# Refining a minibinder against Flavobacterium DMP19

The target was a Flavobacterium protein containing a DMP19 DNA mimic C-terminal domain; the sequence used may be just one domain of it. The binding site spanned several helices and adjoining loops, mixing acidic, polar and hydrophobic side chains.

Target sequence: MNFIEKTLNNLCDMTADDVVQSMAKIYNEPIDRNKLLEYPQFIRDIIFLIDFDTEMNMQGDVLQNSIKEHVPNIITALGNIEANNESKILQEIYKRFQQNPDDEMIDKLYAKMYLYTDFDIWLLLDIYVEKQMKEYILKSNNENK

Starting binder, 63 residues: GRREQVRAVQRLAEEFIEKDGRTEEEARYAAFEARMERLRTGATGVPFADYLREFLARYLAEH

The predicted pose of the binder on its target:
Amino acid sequence: MNFIEKTLNNLCDMTADDVVQSMAKIYNEPIDRNKLLEYPQFIRDIIFLIDFDTEMNMQGDVLQNSIKEHVPNIITALGNIEANNESKILQEIYKRFQQNPDDEMIDKLYAKMYLYTDFDIWLLLDIYVEKQMKEYILKSNNENK
Amino acid sequence: GRREQVRAVQRLAEEFIEKDGRTEEEARYAAFEARMERLRTGATGVPFADYLREFLARYLAEH
């Protein structure tokens, strides 16, 4: 049983922050990002937002390595947590990159998303995950009745 | 600004991998943990690269 399955089996004893923290194990127990389709959407959203945060802090963009093929999933995750401005900015970055990787506006657009502002991605994610895990638990309980 | 902070983080990651014998995956994990600790402890007034330097020193001593 992998770390995702263990987390899903233990949700009743976990906070949203516990669930988010447990998904960082993706770096210790790698799972092909394309295989995440087998899991609930909120699990995928957590992992792609961890990828987003990590690459932005370490590389300054999400376009330099294999993560770039998952940028549409990051955009979706940002929208799902209601980080709509960040989602729109990343959509524009991705569009410009596909047209011209050397587009000078890309760096300026990234600076608007820089994580030193008032934007708190983790607060938004925790709120989203709390709702999603409660709904998941309720569905699981109803299916067992 | 932004570019200077990113380059500082990249240098720390490169040293962690090349000098301390760690992997890119472990560097990503450590950076995530450092970022979450910085937020939880309210140390967001400290630039992330400076925080990460101190965090990695503790991380290496413990692991």

The binder met this site mainly with its first two helices. All structures and changes in binding described here were computed, not measured. Each round's swaps were made in the current lead and judged against it.

## Round 1: R2→L and E25→Q

In the binder's first helix, R2 formed a salt bridge with target D107, hydrogen-bonded to the G60 backbone and lay against Y110 and A111. Binder E25, in the second helix, grazed target Y27. These swaps were expected to reduce affinity sharply. L2 touched only target Y116, while Q25 behaved like the glutamate. Losing arginine's polar bonds was the likelier cause.

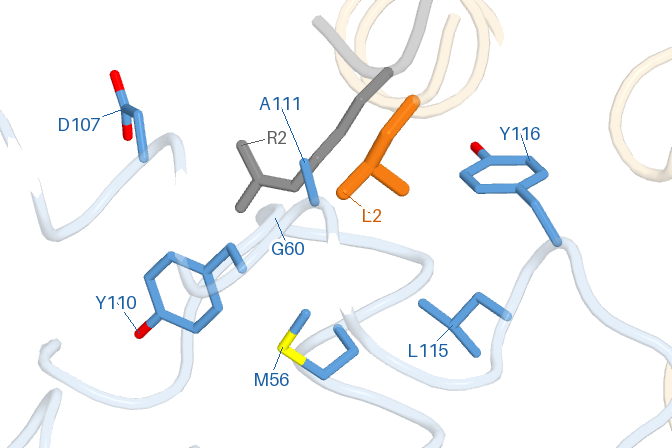
R2→L near target G60, D107 and Y116, with the old side chain gray, the new one orange and target residues blue. In every panel, a dashed line is a polar contact in that particular model; the discussion ignores those that don't recur across predictions.

## Round 2: R35→I and F48→S

Binder R35, in the second helix, paired with target D53 and touched N57, which the binder's third-helix F48 also brushed. The modelled interaction got much weaker. No reliable binding arrangement emerged, so the new contacts were unknown. Isoleucine could not have kept the salt bridge, though removing phenylalanine may also have unsettled the binder's fold.

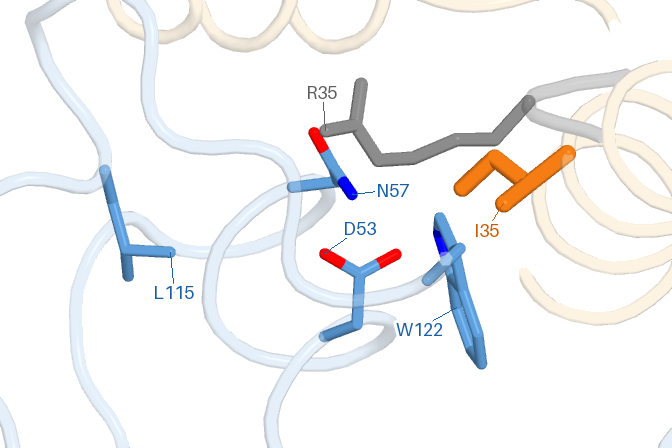
R35→I beside target D53, N57 and W122.

## Round 3: V6→I and F32→M

Binder V6 rested against target Q59 and G60, and binder F32 sat among target A24, I50 and W122. Predicted affinity fell steeply. I6 kept its neighbors and added target N57, but M32 lost W122. A flexible methionine may have filled this hydrophobic patch less well than an aromatic ring.

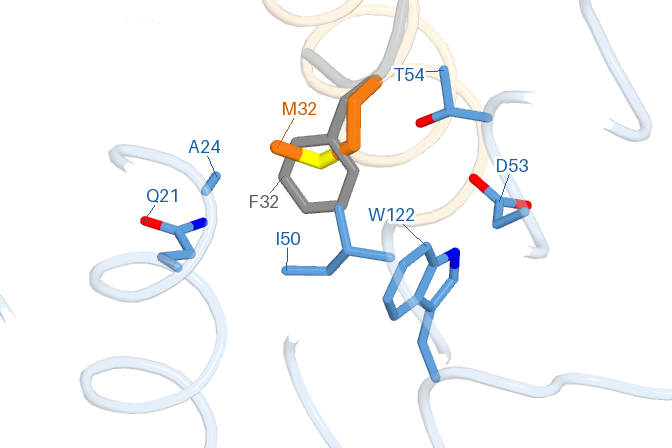
F32→M among target A24, I50 and W122.

## Round 4: A27→F and R40→L

Binder A27 just reached target M58, while binder R40 made a salt bridge with target D17 and a hydrogen bond to Q21. A large loss of affinity was predicted, and the binder could not be placed with confidence. Leucine could form neither bond, and phenylalanine may have been too bulky for alanine's space.

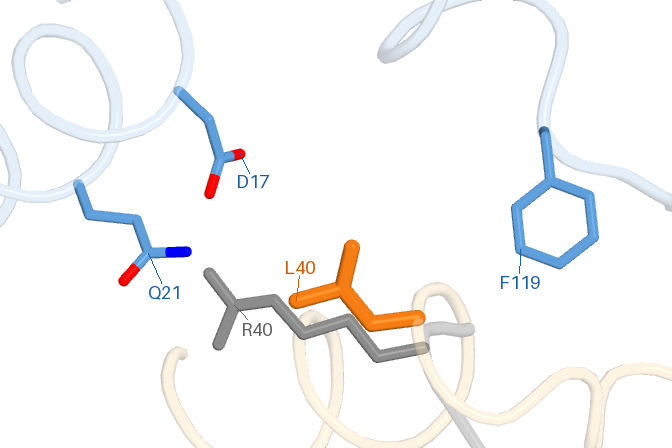
R40→L near target D17 and Q21.

## Round 5: R3→E and L39→I

Binder R3 paired with target D107, and binder L39 leaned on target W122. Together, the swaps were expected to enhance affinity, and this design became the current lead. E3 had no lasting partner, and I39 stayed against W122. Elsewhere, binder Y29 and M36 reached target N28 and Q21, respectively. The contacts did not clearly explain the gain, but the salt bridge from position 3 appeared dispensable.

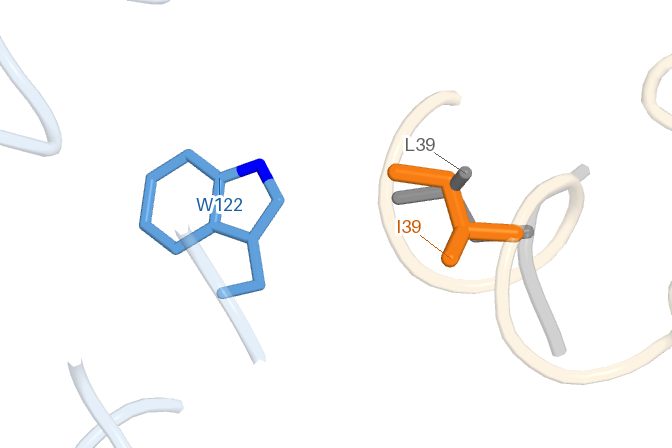
L39→I next to target W122.

## Round 6: E25→S and A31→I

Binder E25 skimmed target Y27, and binder A31 touched target M58. The modelled interaction got stronger, so both swaps were carried forward. S25 settled against Y27, and I31 reached target N57 as well as M58. The first helix's contacts shifted too, with binder Q5 meeting target Y116. The larger isoleucine plausibly filled spare room, though its effect was not isolated.

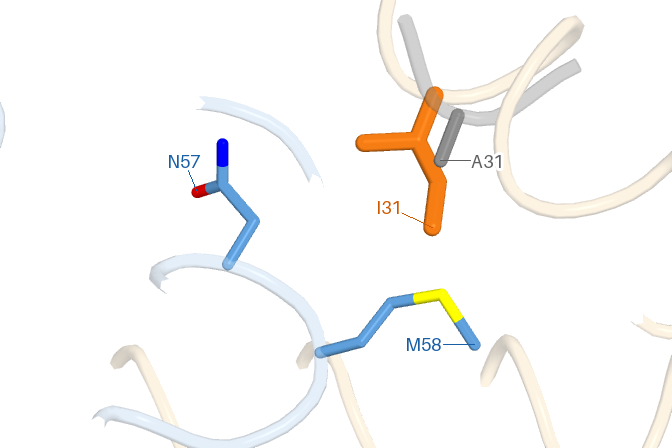
A31→I beside target N57 and M58.

## Round 7: R35→E and I39→A

In the current lead, binder R35 paired with target D53 and binder I39 contacted target W122. These swaps were expected to reduce affinity greatly. E35 hydrogen-bonded to target N57 but put a negative charge beside D53, and A39 had no lasting contact. Binder R2 also lost its salt bridge. Charge repulsion and lost hydrophobic contact probably both contributed.

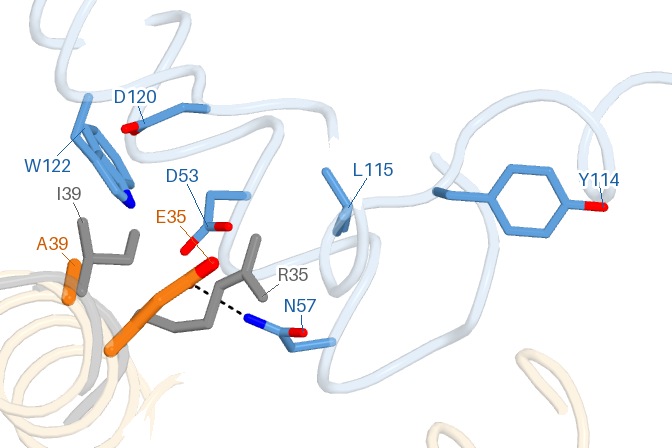
R35→E and I39→A near target D53, N57 and W122.

## Round 8: Q10→R and S25→E

Binder Q10 touched target M58 and hydrogen-bonded to its backbone, while binder S25 lay against target Y27. Predicted affinity was essentially unchanged, and the current lead stayed. R10 bonded to the backbone of both M58 and Q59, and E25 kept the Y27 contact. Each replacement seemed able to do its predecessor's job.

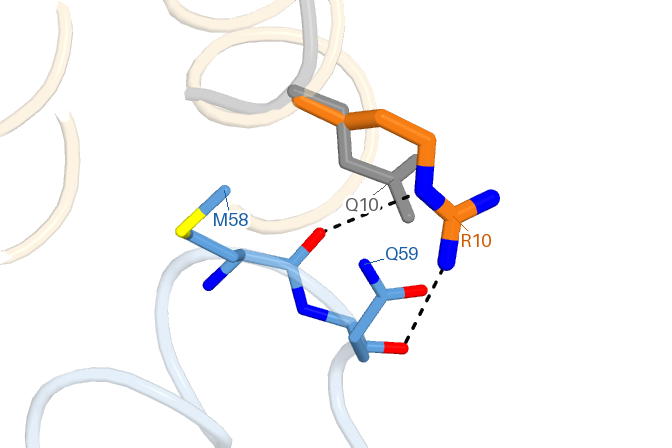
Q10→R alongside target M58 and Q59.

## Round 9: R2→T, R28→Q and I31→H

Binder R2 bonded to target D107 and G60. Binder R28 paired with target E55 and stretched across Y27, T54 and M58, while binder I31 contacted target N57 and M58. The modelled interaction weakened drastically, leaving no trustworthy picture of the complex. Removing positive charges that faced acidic residues was a plausible cause, but the swaps could not be separated.

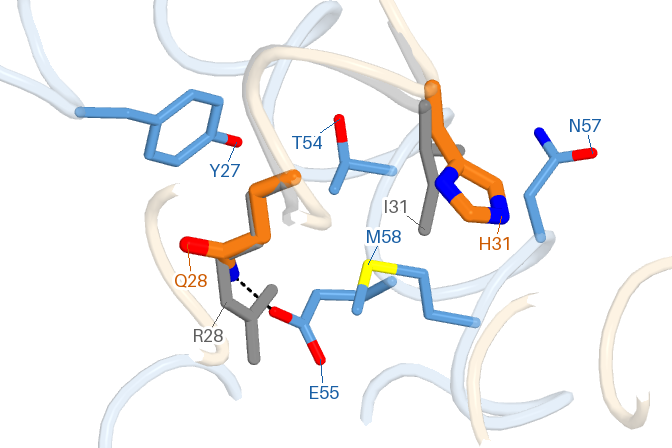
R28→Q and I31→H near target Y27, E55, N57 and M58.

## Round 10: Q5→M and Q10→L

Binder Q5 touched target Y116, and binder Q10 hydrogen-bonded to the target's M58 backbone. The pair was expected to reduce affinity. M5 stayed against Y116, but L10 only grazed target N57 and M58. Unlike glutamine or arginine, leucine has no side-chain hydrogen-bond donor, which may explain the decline.

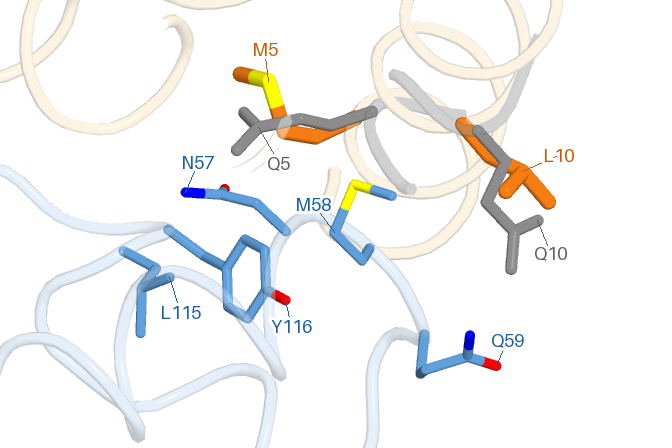
Q5→M and Q10→L near target N57, M58 and Y116.

## Round 11: E3→R, V9→I and I39→Y

Binder E3 had no regular partner, binder V9 touched target N57, and binder I39 rested on target W122. Predicted affinity rose, and all three swaps entered the current lead. R3 restored the salt bridge to target D107, and I9 kept N57. Y39 contacted W122 and L123 and hydrogen-bonded to the L123 backbone, while binder E33 gained a bond to target Q21. Tyrosine's ring and hydroxyl probably suited this spot, though the credit could not be assigned to one swap.

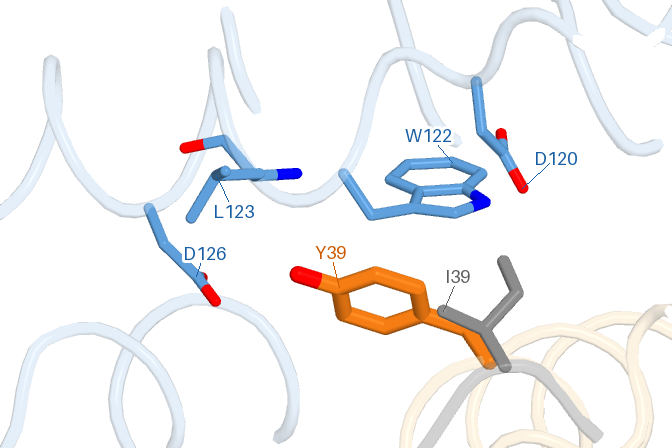
I39→Y beside target W122 and L123.

## Round 12: R2→L and R28→T

Binder R2 and R28 paired with target D107 and E55, respectively, and each lay along neighboring side chains. The modelled interaction became far weaker. L2 touched target Y110 and Y116 but made no polar bonds, and T28 scarcely reached target T54. The shorter, uncharged replacements apparently lacked both the reach and the charge these places called for.

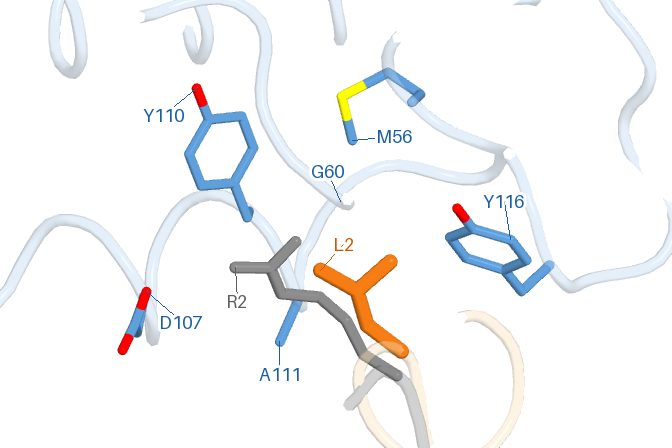
R2→L near target D107, Y110 and Y116.

## Round 13: R2→W and E33→H

Besides bonding to target D107 and G60, binder R2 touched Y110, A111 and Y116. Binder E33 hydrogen-bonded to target Q21. The swaps were expected to reduce affinity. W2 touched all of arginine's neighbors without its salt bridge or hydrogen bond, and H33 lay against target Q21 and A24 without bonding. Tryptophan's broad surface may have partly compensated, since the predicted loss was smaller than in designs with leucine or threonine there.

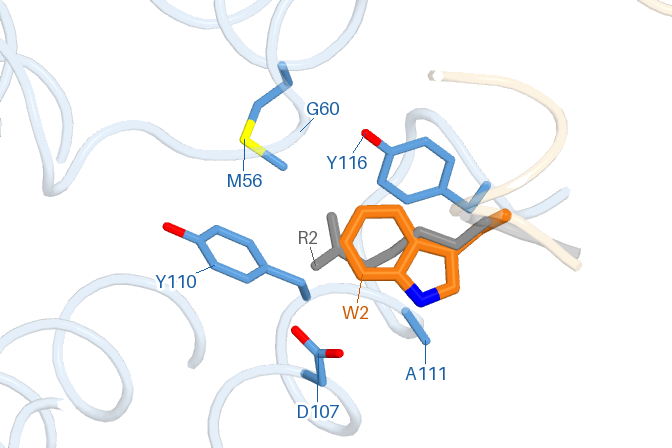
R2→W among target G60, D107, Y110, A111 and Y116.

## Round 14: R2→I, E24→D and R40→T

Binder R2 was bonded to target D107 and G60, and binder R40 to target D17 and Q21. Binder E24 brushed target M58. Predicted affinity dropped heavily. I2 kept only target A111 and Y116, T40 hardly reached its former partners, and D24 still brushed M58. The arginines' lost bonds probably mattered most.

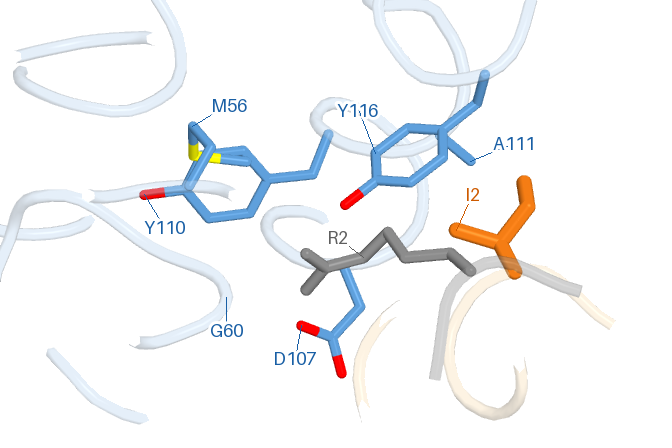
R2→I near target D107, A111 and Y116.

## Round 15: V6→Y and R35→E

Binder V6 sat against target Q59 and G60, and binder R35 paired with target D53. A much weaker interaction was predicted. Y6 spread across target M56, N57, G60 and Y116, while E35 touched target W122 but again brought negative charge close to D53. Repulsion was the likely problem, although crowding by tyrosine could not be excluded.

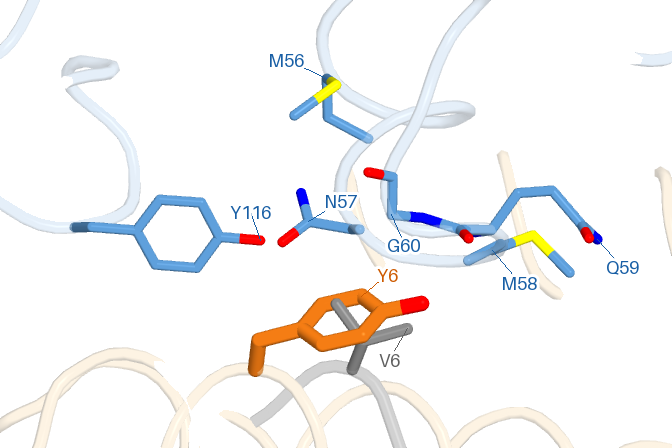
V6→Y among target M56, N57, G60 and Y116.

## Round 16: I9→L and R35→M

Binder I9 touched target N57, and binder R35 held its salt bridge with target D53. The modelled interaction got weaker. L9 kept N57, while M35 contacted target W122 instead of D53. The predicted loss was milder than in designs with glutamate or isoleucine there, perhaps because methionine is neutral and flexible, but it could not replace the charge pairing.

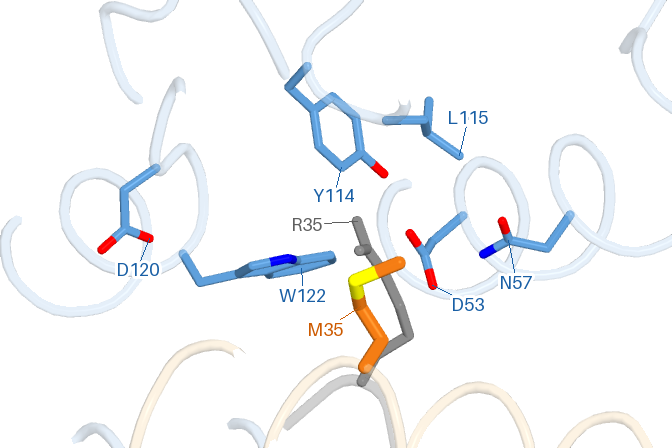
R35→M near target D53 and W122.

## What the target wants from a binder

The best design came from round 11 and was predicted to bind far more strongly than the start. It carried V9→I, E25→S, A31→I and L39→Y, with R3 restored.

Final binder: GRREQVRAIQRLAEEFIEKDGRTESEARYAIFEARMERYRTGATGVPFADYLREFLARYLAEH

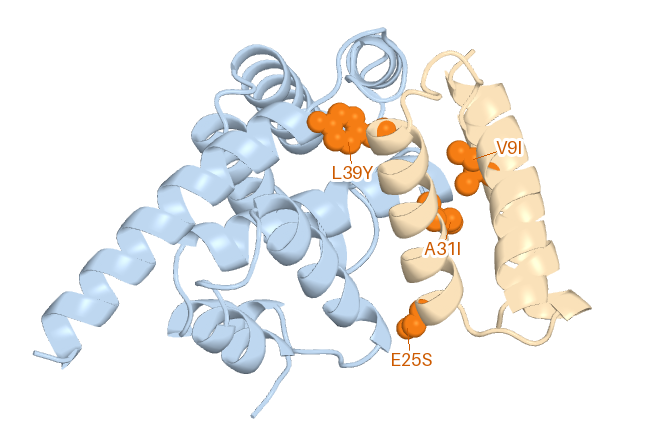
The final complex, with the target pale blue, the binder pale orange and side chains that differ from the start as orange spheres.

The predictions favored arginines at binder positions 2, 28, 35 and 40, facing target D107, E55, D53 and D17, respectively. Every design that replaced one had lower predicted affinity, although each also carried other swaps. Binder position 3 was more forgiving.

Around these charges, the predictions favored phenylalanine at binder position 32 and tyrosine at 39, both against target W122, isoleucine at 31 against target N57 and M58, and a hydrogen-bond donor at 10 for the target backbone. Valine at binder position 6 was never bettered, while 25 accepted serine or glutamate. The changes to avoid were a negative charge beside target D53, shrinking binder position 39 to alanine, and trading salt bridges or hydrogen bonds for hydrophobic contact alone.